# Fitting a minibinder to the aromatic surface of a DUF4833 protein

A tryptophan sits in a loop near the end of our target, a DUF4833 domain-containing protein from Mucilaginibacter. It shares the site with helices that carry phenylalanines, isoleucines and positively charged side chains.

Target sequence: MKIAAAILLNFSLLLHTSFTYKTVSNTTIDVTTATDTASRKVKPKAMSFPVPAVANKLFYIQRDPNTNTIIYDLNVDNKGQLDTDNPVHPYWIKYNEKGQKEELNFIQRKFAYGVVTKPLDNGKFDVRLVSYKKYPLSLMKSATDNKYHIYATIGKKEAIVTRIFVRIDGGTFWIPNVLYVEVKGNDPITGKEVIERFKP

Starting minibinder, 85 residues in four helices: MSPMAREVVNLFLQFWELAAKIAEEEGSEKNAQEVRQMIAGVKEYAEELDTREVVEMLLFLLRNAEDPEFIKIRKKLQKIYKEMQ

Predicted structure:
């Protein structure tokens, strides 16, 4: 492996998992595209995006076309006490590989898939995805089940978030053509599913 | 190397220097050392980097930046990217 390819491989290790990019193997290559992204055909929704079997997850994120999934867990210790400095713990389940758990690396956490949290009154937290800080999330206990959930406005109603899905068709590896973001959740009173799609 | 490519390499190094500072402020010497190794690699192999790919990657990573130093880098990269079109 050339030394330049080793550097780009290290960048891949920092950023990889949901993104694919072409390794630069020669200094004369000016243009590369993410072949997976640019050549991906639109897939039916019924294609096998897995539903994580992780108990007590807050929600999860999936990004077309890769089945690797980011789980957002409540960060509690062995006694069930919430880590109030870092109440949300994101990590991978690599369904596109062996289904193994992997921690986010530093760059993924700070610039792509991590969260920023701010404590509010009464044990609530403002939560923002680092990749989409304009979309407000709240972490708080439900009066109905006495469990922590992530809340968002979905279809003009407050709802418990369960899944965020990014539908992609084309573009480059770093600048994908996002068809829509789908936020799925449950009405906290009726338990019925609510869904909203928007273009970011 | 062209003046544009040289400017992109300098902005790439500025990005990694700021990332190293963040890792140090969080108390993670392991992460800080990993970032410093990336800085050394960028300096050594600058002429072999794909300039357009670096610009696109950094614009992606910085799209939601709120830190003034990262915003300054993003603005310069946005101008460079327009010139590439």
């Amino acid at each position: 492996m050339k030394i330049a390819a080793a550097i780009l491989l290290n960048f891949s290790l920092l950023l990889h998992t949901s993104f694919t990019y072409k390794t630069v193997s020669n200094t004369t290559i000016d243009v590369t595209t993410a072949t997976d992204t640019a050549s991906r055909k639109v897939k039916p929704k019924a294609m096998s995006f897995p539903v994580p079997a992780v108990a007590n997850k807050l929600f999860y994120i999936q990004r077309d076309p890769n089945t690797n999934t980011i789980i957002y867990d409540l960060n509690v210790d062995n006694k069930g006490q919430l880590d109030t400095d870092n109440p949300v713990h994101p990590y991978w389940i690599k369904y596109n590989e062996k289904g193994q758990k992997e921690e986010l690396n530093f760059i993924q956490r700070k610039f792509a898939y991590g969260v920023v949290t701010k404590p509010l009154d009464n044990g609530k937290f403002d939560v923002r995805l680092v990749s989409y800080k304009k979309y407000p999330l709240s972490l708080m206990k439900s009066a109905t089940d006495n469990k922590y959930h992530i809340y968002a406005t979905i279809g003009k109603k407050e709802a418990i978030v369960t899944r965020i899905f990014v539908r992609i068709d084309g573009g480059t590896f770093w600048i994908p053509n996002v068809l829509y973001v789908e936020v799925k959740g449950n009405d906290p009173i009726t338990g019925k599913e609510v869904i909203e799609r928007f273009k970011p | 190397m062209s003046p544009m490519a040289r400017e992109v390499v300098n902005l790439f190094l500025q990005f990694w220097e700021l990332a190293a500072k963040i890792a140090e402020e969080e108390g993670s010497e392991k992460n800080a050392q990993e970032v410093r190794q990336m800085i050394a690699g960028v300096k050594e192999y600058a002429e072999e980097l794909d300039t357009r790919e670096v610009v696109e990657m950094l614009l992606f990573l910085l799209r939601n930046a709120e830190d003034p130093e990262f915003i300054k880098i993003r603005k310069k990269l946005q101008k460079i990217y327009k010139e590439m079109q």

That tryptophan is the target's Trp174, and the binder's third helix starts out against it. A script chooses the swaps, making each mutant from the best design so far, which we call the baseline. Every structure and binding outcome here comes from computation, with no experimental measurement behind it.

## The loop after helix 3 and the tryptophan patch

The first mutant changes the binder's alanine 65 to valine, in the loop after helix 3. The alanine has no lasting contact with the target. For this variant, we'd expect stronger binding than the baseline's.

Val65 rests against the target's Phe111, while binder Leu61 leaves target Leu15 and binder Glu66 loses its salt bridge to target Lys133. A side chain larger than alanine may suit this spot beside the ring. Val65 joins the baseline.

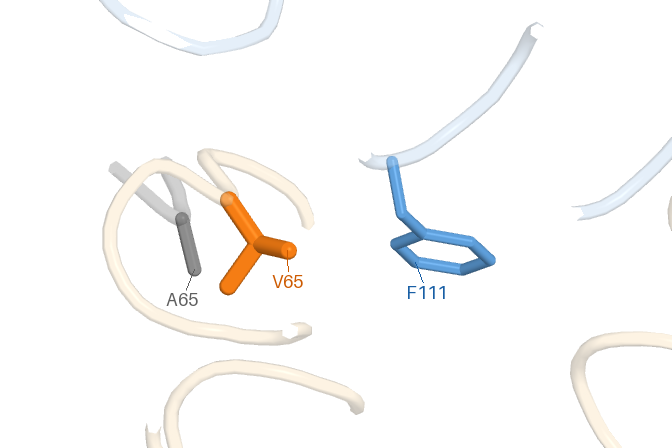
Alanine 65 to valine beside target Phe111, with the old side chain in gray, the new one in orange and the target in blue. Dashes in these pictures mark polar contacts in a single prediction; the text follows the consensus of the predictions, so the two can differ.

Two swaps come together in helix 3: glutamate 53 to aspartate and glutamate 56 to methionine. Glu53 only grazes the target's Trp174, while Glu56 lies against both Trp174 and Ile175. With the pair in place, the binder is predicted to fall far short of the baseline.

The model cannot place it reliably, so there are no new contacts to interpret. Disturbing the fit around the tryptophan is a plausible cause, but neither swap can be singled out. Both are dropped.

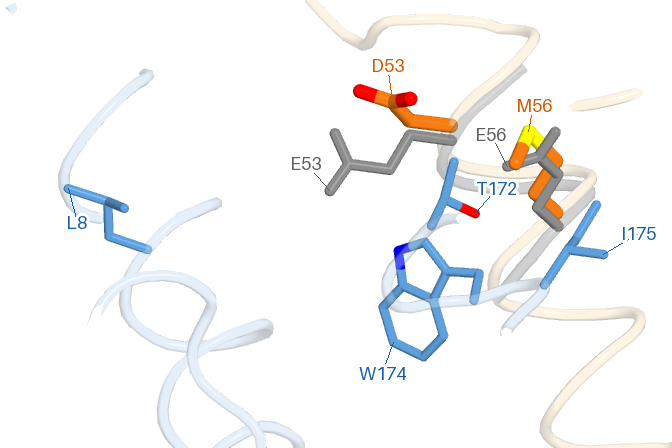
Glutamate 53 to aspartate and glutamate 56 to methionine, with target Leu8, Thr172, Trp174 and Ile175.

## Around the rim and along helix 1

In helix 2, the next mutant takes glutamate 34 to histidine. The glutamate has no consistent partner on the target. From what the model says, this swap likely diminishes binding. His34 just brushes the target's Leu14, which does little to explain the loss, and Glu34 stays.

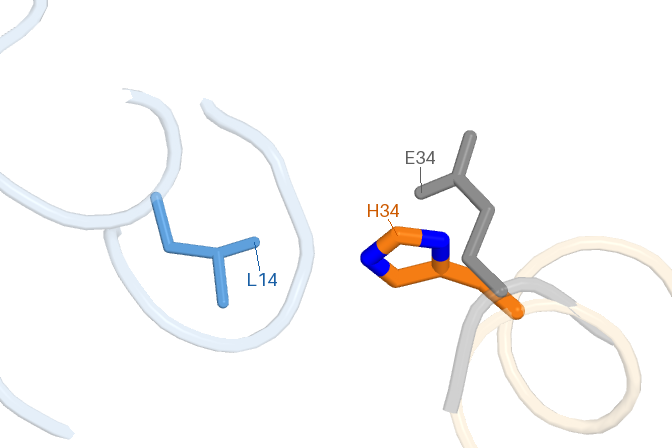
Glutamate 34 to histidine, with target Leu14.

Lysine 75 to glutamate reverses a charge in helix 4, at a position with no regular target contact. In this variant, the binder's modelled hold is about unchanged. The glutamate finds no partner either, which probably explains the indifference. The baseline keeps Lys75.

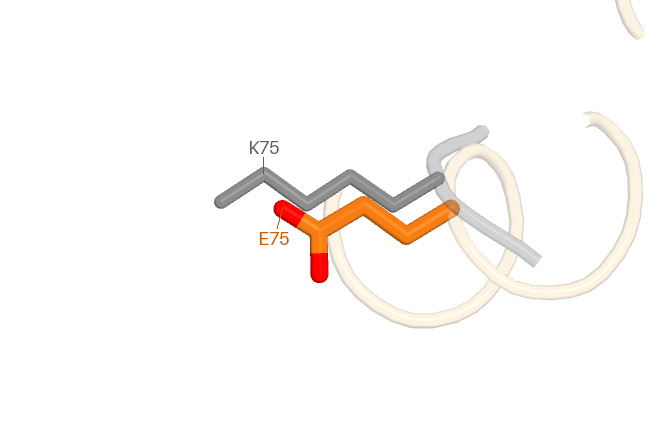
Lysine 75 to glutamate, with no target residue near enough to draw.

Another pair changes alanine 20 to leucine in helix 1 and isoleucine 71 to valine in helix 4. Neither original residue keeps in touch with the target. The sequence containing both swaps is predicted to bind more tightly.

The new side chains also lack steady contacts, but the binder sits differently on the target. Altered packing among its own helices could be responsible, though we cannot tell which swap matters. Leu20 and Val71 are both carried forward.

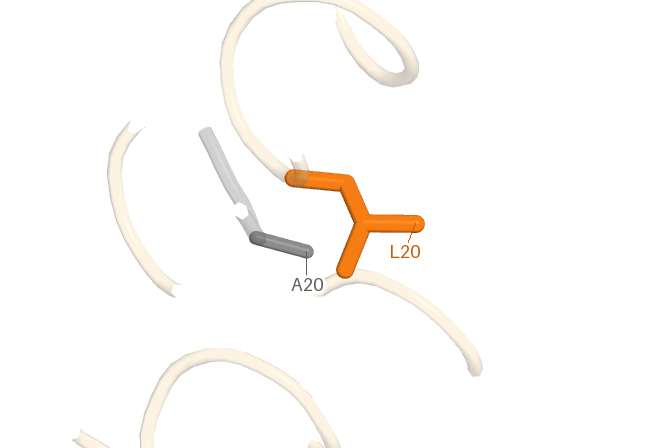
Alanine 20 to leucine, with no target residue within drawing range.

Also in helix 1, we have tryptophan 16 to leucine. The tryptophan lies against the target's Phe11, Leu14 and Ile107. For the leucine variant, we'd expect binding to be far stronger than the baseline's.

Leu16 keeps only Ile107, and the binder repositions. Its Asn31 gains a hydrogen bond to target Arg109, and its Glu34 now meets target Asn105 and hydrogen bonds to the backbone of Phe106. In exchange, binder Glu26 loses its salt bridge to Arg109, and binder Asn64 stops packing against target Ser131. The bulky indole may have been keeping helix 2 from settling against the target. Leu16 enters the baseline.

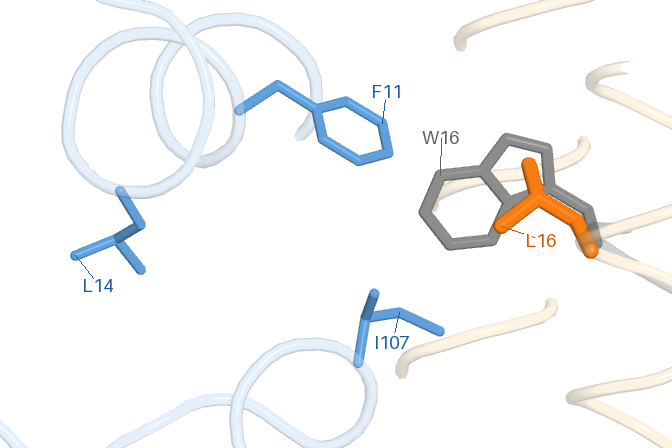
Tryptophan 16 to leucine, with target Phe11, Leu14 and Ile107.

## Where helices 1 and 2 meet the target's Phe106

The binder's Asn31 now touches target Phe106 as well as bonding to Arg109, and the next swap is asparagine 31 to aspartate. With aspartate in place, the binder roughly matches the baseline in the model.

Asp31 keeps the ring contact and forms a salt bridge with Arg109. The cost of stripping water from a charged group may cancel the added attraction. Asn31 is retained.

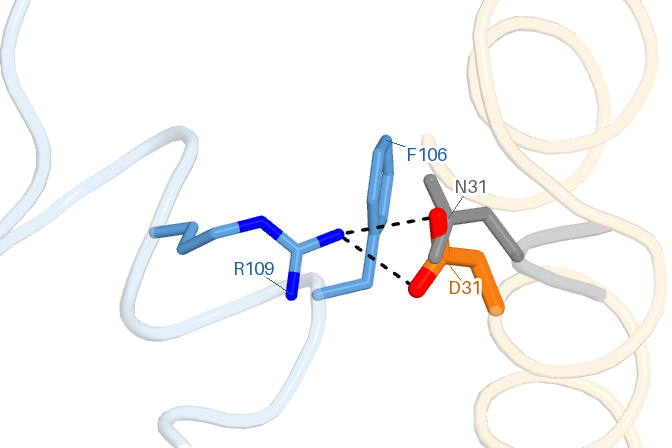
Asparagine 31 to aspartate, with target Phe106 and Arg109.

Isoleucine 22 to glutamate and alanine 23 to asparagine alter neighbors in helix 1, both of which sit against target Phe106. The model suggests that the pair likely weakens binding.

Glu22 trades the ring for packing and a salt bridge with target Lys110, while Asn23 stays on Phe106. Meanwhile, binder Glu26 loses its own bridge to Lys110 and binder Val35 comes off the ring. The mutant seems to exchange one salt bridge for another while giving up nonpolar cover for the phenylalanine. Neither swap is kept.

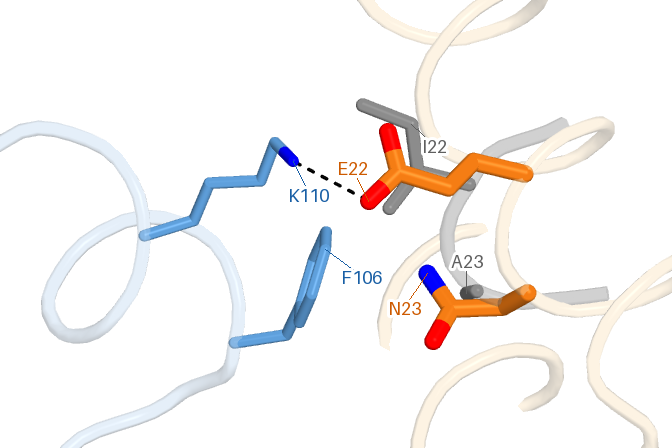
Isoleucine 22 to glutamate and alanine 23 to asparagine, with target Phe106 and Lys110.

## Across the aromatic face and toward the target's N-terminus

Phenylalanine 60 to tyrosine adds a hydroxyl to a helix 3 ring that contacts the target's Ala112 and Trp174. In this variant, the computed hold on the target is much the same.

Tyr60 keeps Trp174 but not Ala112. Elsewhere, contacts come and go: binder Met38 moves from target Phe11 to Leu9, for example, and binder Leu61 leaves target Ile107. Either aromatic ring appears able to partner the tryptophan. Phe60 remains.

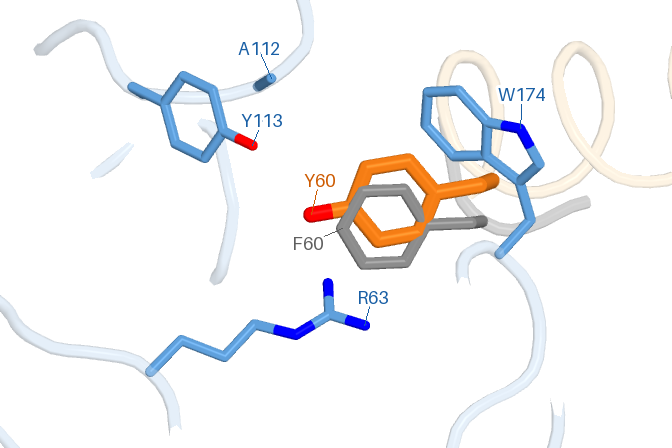
Phenylalanine 60 to tyrosine, with the target's Arg63, Ala112, Tyr113 and Trp174.

Tyrosine 45 to glutamate replaces a helix 2 residue that skims the target's Lys2 and Ala4. The resulting sequence is expected to bind about as tightly as the baseline.

The binder shifts, setting Glu45 against target Lys2 and Ala5 and its Met57 against target Phe11. This end of the target may be pliable enough to accommodate quite different neighbors. The swap is set aside.

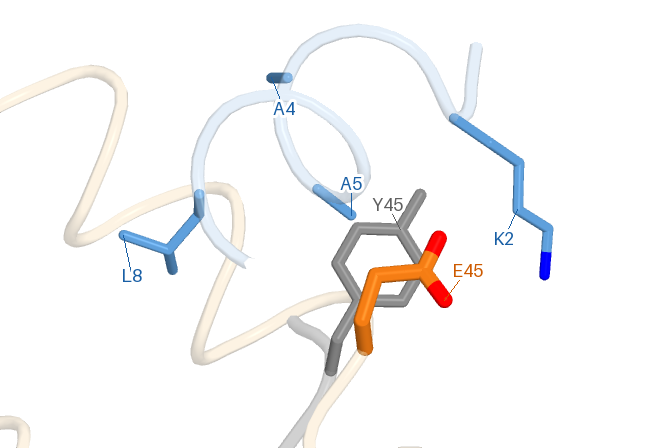
Tyrosine 45 to glutamate, with target Lys2, Ala4, Ala5 and Leu8.

Back in the binder's loop, valine 65 to serine changes a residue that leans on target Phe111. For the serine variant, we'd expect binding on par with the baseline's.

Ser65 hardly reaches the ring. Close nonpolar packing here therefore seems dispensable in the current baseline, and it may not be the whole explanation for valine's earlier advantage over alanine. Val65 stays.

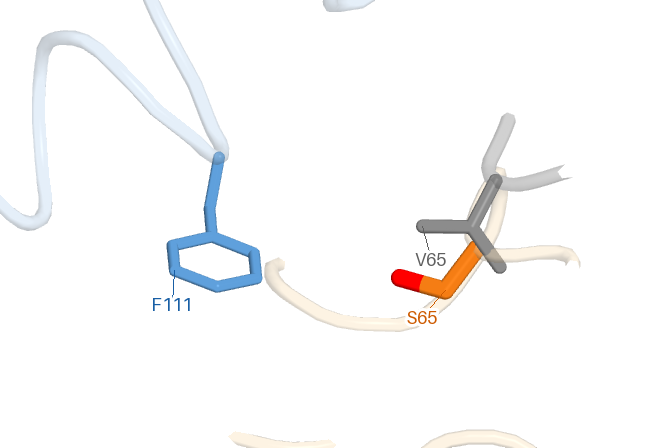
Valine 65 to serine, with target Phe111.

Phenylalanine 60 to valine removes the ring that meets the target's Ala112 and Trp174. With valine in place, the binder is predicted to underperform the baseline.

Val60 makes only glancing contact with Trp174 and Ile175. As the binder moves, its Glu53 comes against Trp174 and its Arg63 parts from target Ser131. Since tyrosine is tolerated, the likely trouble is that valine is too short to cover the tryptophan's broad surface. The baseline keeps Phe60.

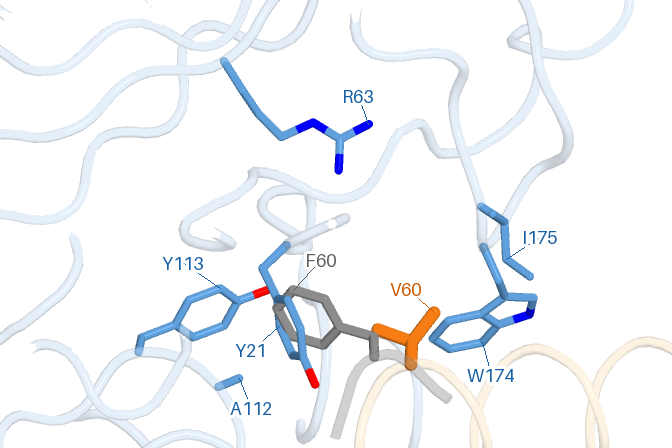
Phenylalanine 60 to valine, with target residues including Ala112, Trp174 and Ile175.

Alanine 23 to lysine puts a long, positive side chain where a methyl group touches target Phe106. From what the model says, this swap likely diminishes binding sharply.

No dependable arrangement of the complex emerges. Lysine may crowd the ring, and its charge could be repelled by the target's nearby Arg109 and Lys110. A preference for a small residue would also fit the earlier mutant containing Asn23, although that carries a second swap. Ala23 is retained.

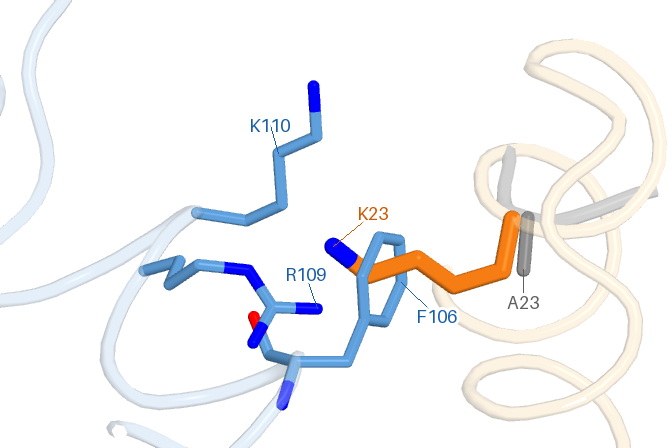
Alanine 23 to lysine, overlaid on the baseline's pose, with target Phe106, Arg109 and Lys110.

## The flanks of helices 2 and 3

Glutamate 53 to valine replaces a helix 3 side chain that, in this baseline, hydrogen bonds to the target's Ser18. The variant's predicted hold is essentially unchanged.

Val53 lightly touches target Trp174, and binder Met38 loses contact with target Phe11. The bond to Ser18 apparently adds little. This casts some suspicion on position 56 in the earlier double swap, but both the baseline and the replacement at 53 differ, so the question stays open. Glu53 remains.

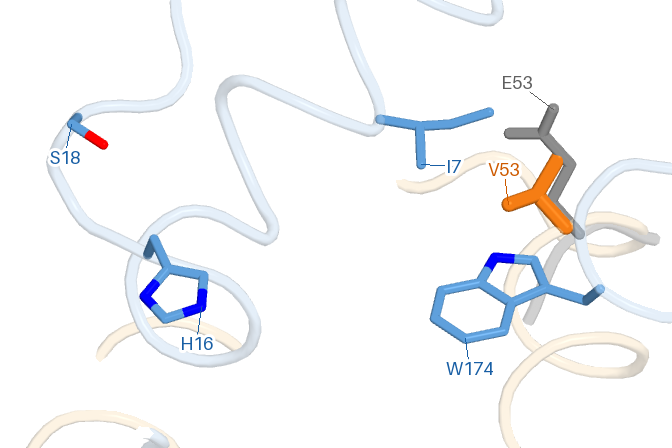
Glutamate 53 to valine, with target Ile7, His16, Ser18 and Trp174.

Tyrosine 45 to histidine revisits the faint contact with target Lys2 and Ala4. The sequence containing histidine binds with about the same tightness in the model.

The binder shifts, and His45 meets target Ile3 and Tyr21. Binder Glu48 forms a backbone-to-backbone hydrogen bond with Ile3, while binder Met38 and Glu53 reach target Leu9 and Ala4, respectively. As with glutamate, new contacts near the target's N-terminus seem to bring little net benefit. Tyr45 stays.

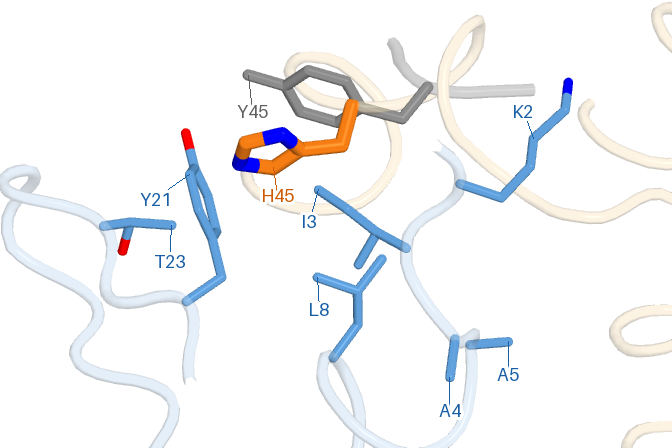
Tyrosine 45 to histidine, with target residues including Lys2, Ile3, Ala4 and Tyr21.

Valine 65 to leucine lengthens the loop side chain resting on target Phe111. For this variant, we'd expect binding comparable to the baseline's. Leu65 sits on the same ring, while binder Ile22 loses touch with target Phe106. Together with serine, this suggests a tolerant position, and the swap is not adopted.

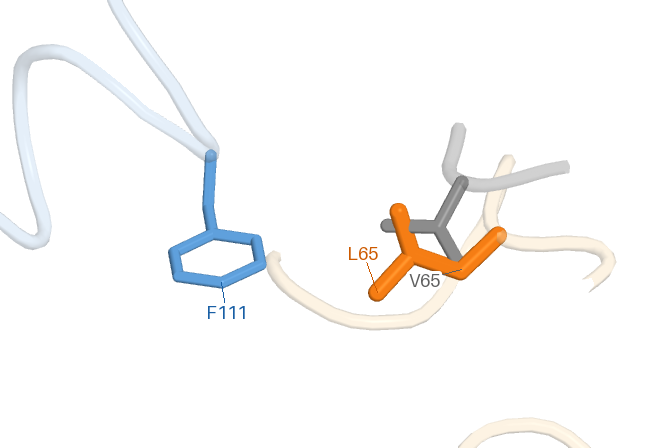
Valine 65 to leucine, with target Phe111.

## The whole interface

The best design carries tryptophan 16 to leucine, alanine 20 to leucine, alanine 65 to valine and isoleucine 71 to valine. Its interface is modelled with confidence, and it is predicted to bind far better than the start.

Final sequence: MSPMAREVVNLFLQFLELALKIAEEEGSEKNAQEVRQMIAGVKEYAEELDTREVVEMLLFLLRNVEDPEFVKIRKKLQKIYKEMQ

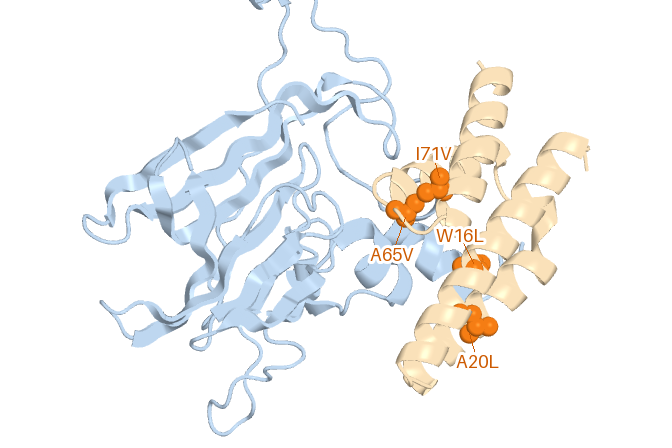
The final complex, with the target in pale blue, the binder in pale orange and side chains that differ from the start as orange spheres.

The predictions favor a binder that covers the target's Phe106, Ile107 and Phe111 with well-fitted nonpolar side chains. The binder's Ile22, Ala23 and Val35 surround Phe106, while its Phe15, Leu16, Met38, Leu61 and Phe70 share the other two. The clearest gain comes from leucine in place of tryptophan at binder position 16. Leu20 and Val71 help as a pair, apparently indirectly, and valine, serine and leucine all serve at 65 in the final background.

Polar contacts border this patch. The predictions favor glutamate over histidine at binder position 34 and accept asparagine or aspartate at 31, facing target Arg109, with binder Glu26 paired to target Lys110. Against the target's Trp174, they favor an aromatic ring at binder position 60, and keeping Glu56 is the cautious choice.

The changes to avoid, going by the model, are lysine at 23, polar replacements at 22 and 23 together, a short side chain at 60, and aspartate at 53 combined with methionine at 56. The single swaps tried at 45, 53 and 75 leave predicted binding about where it is.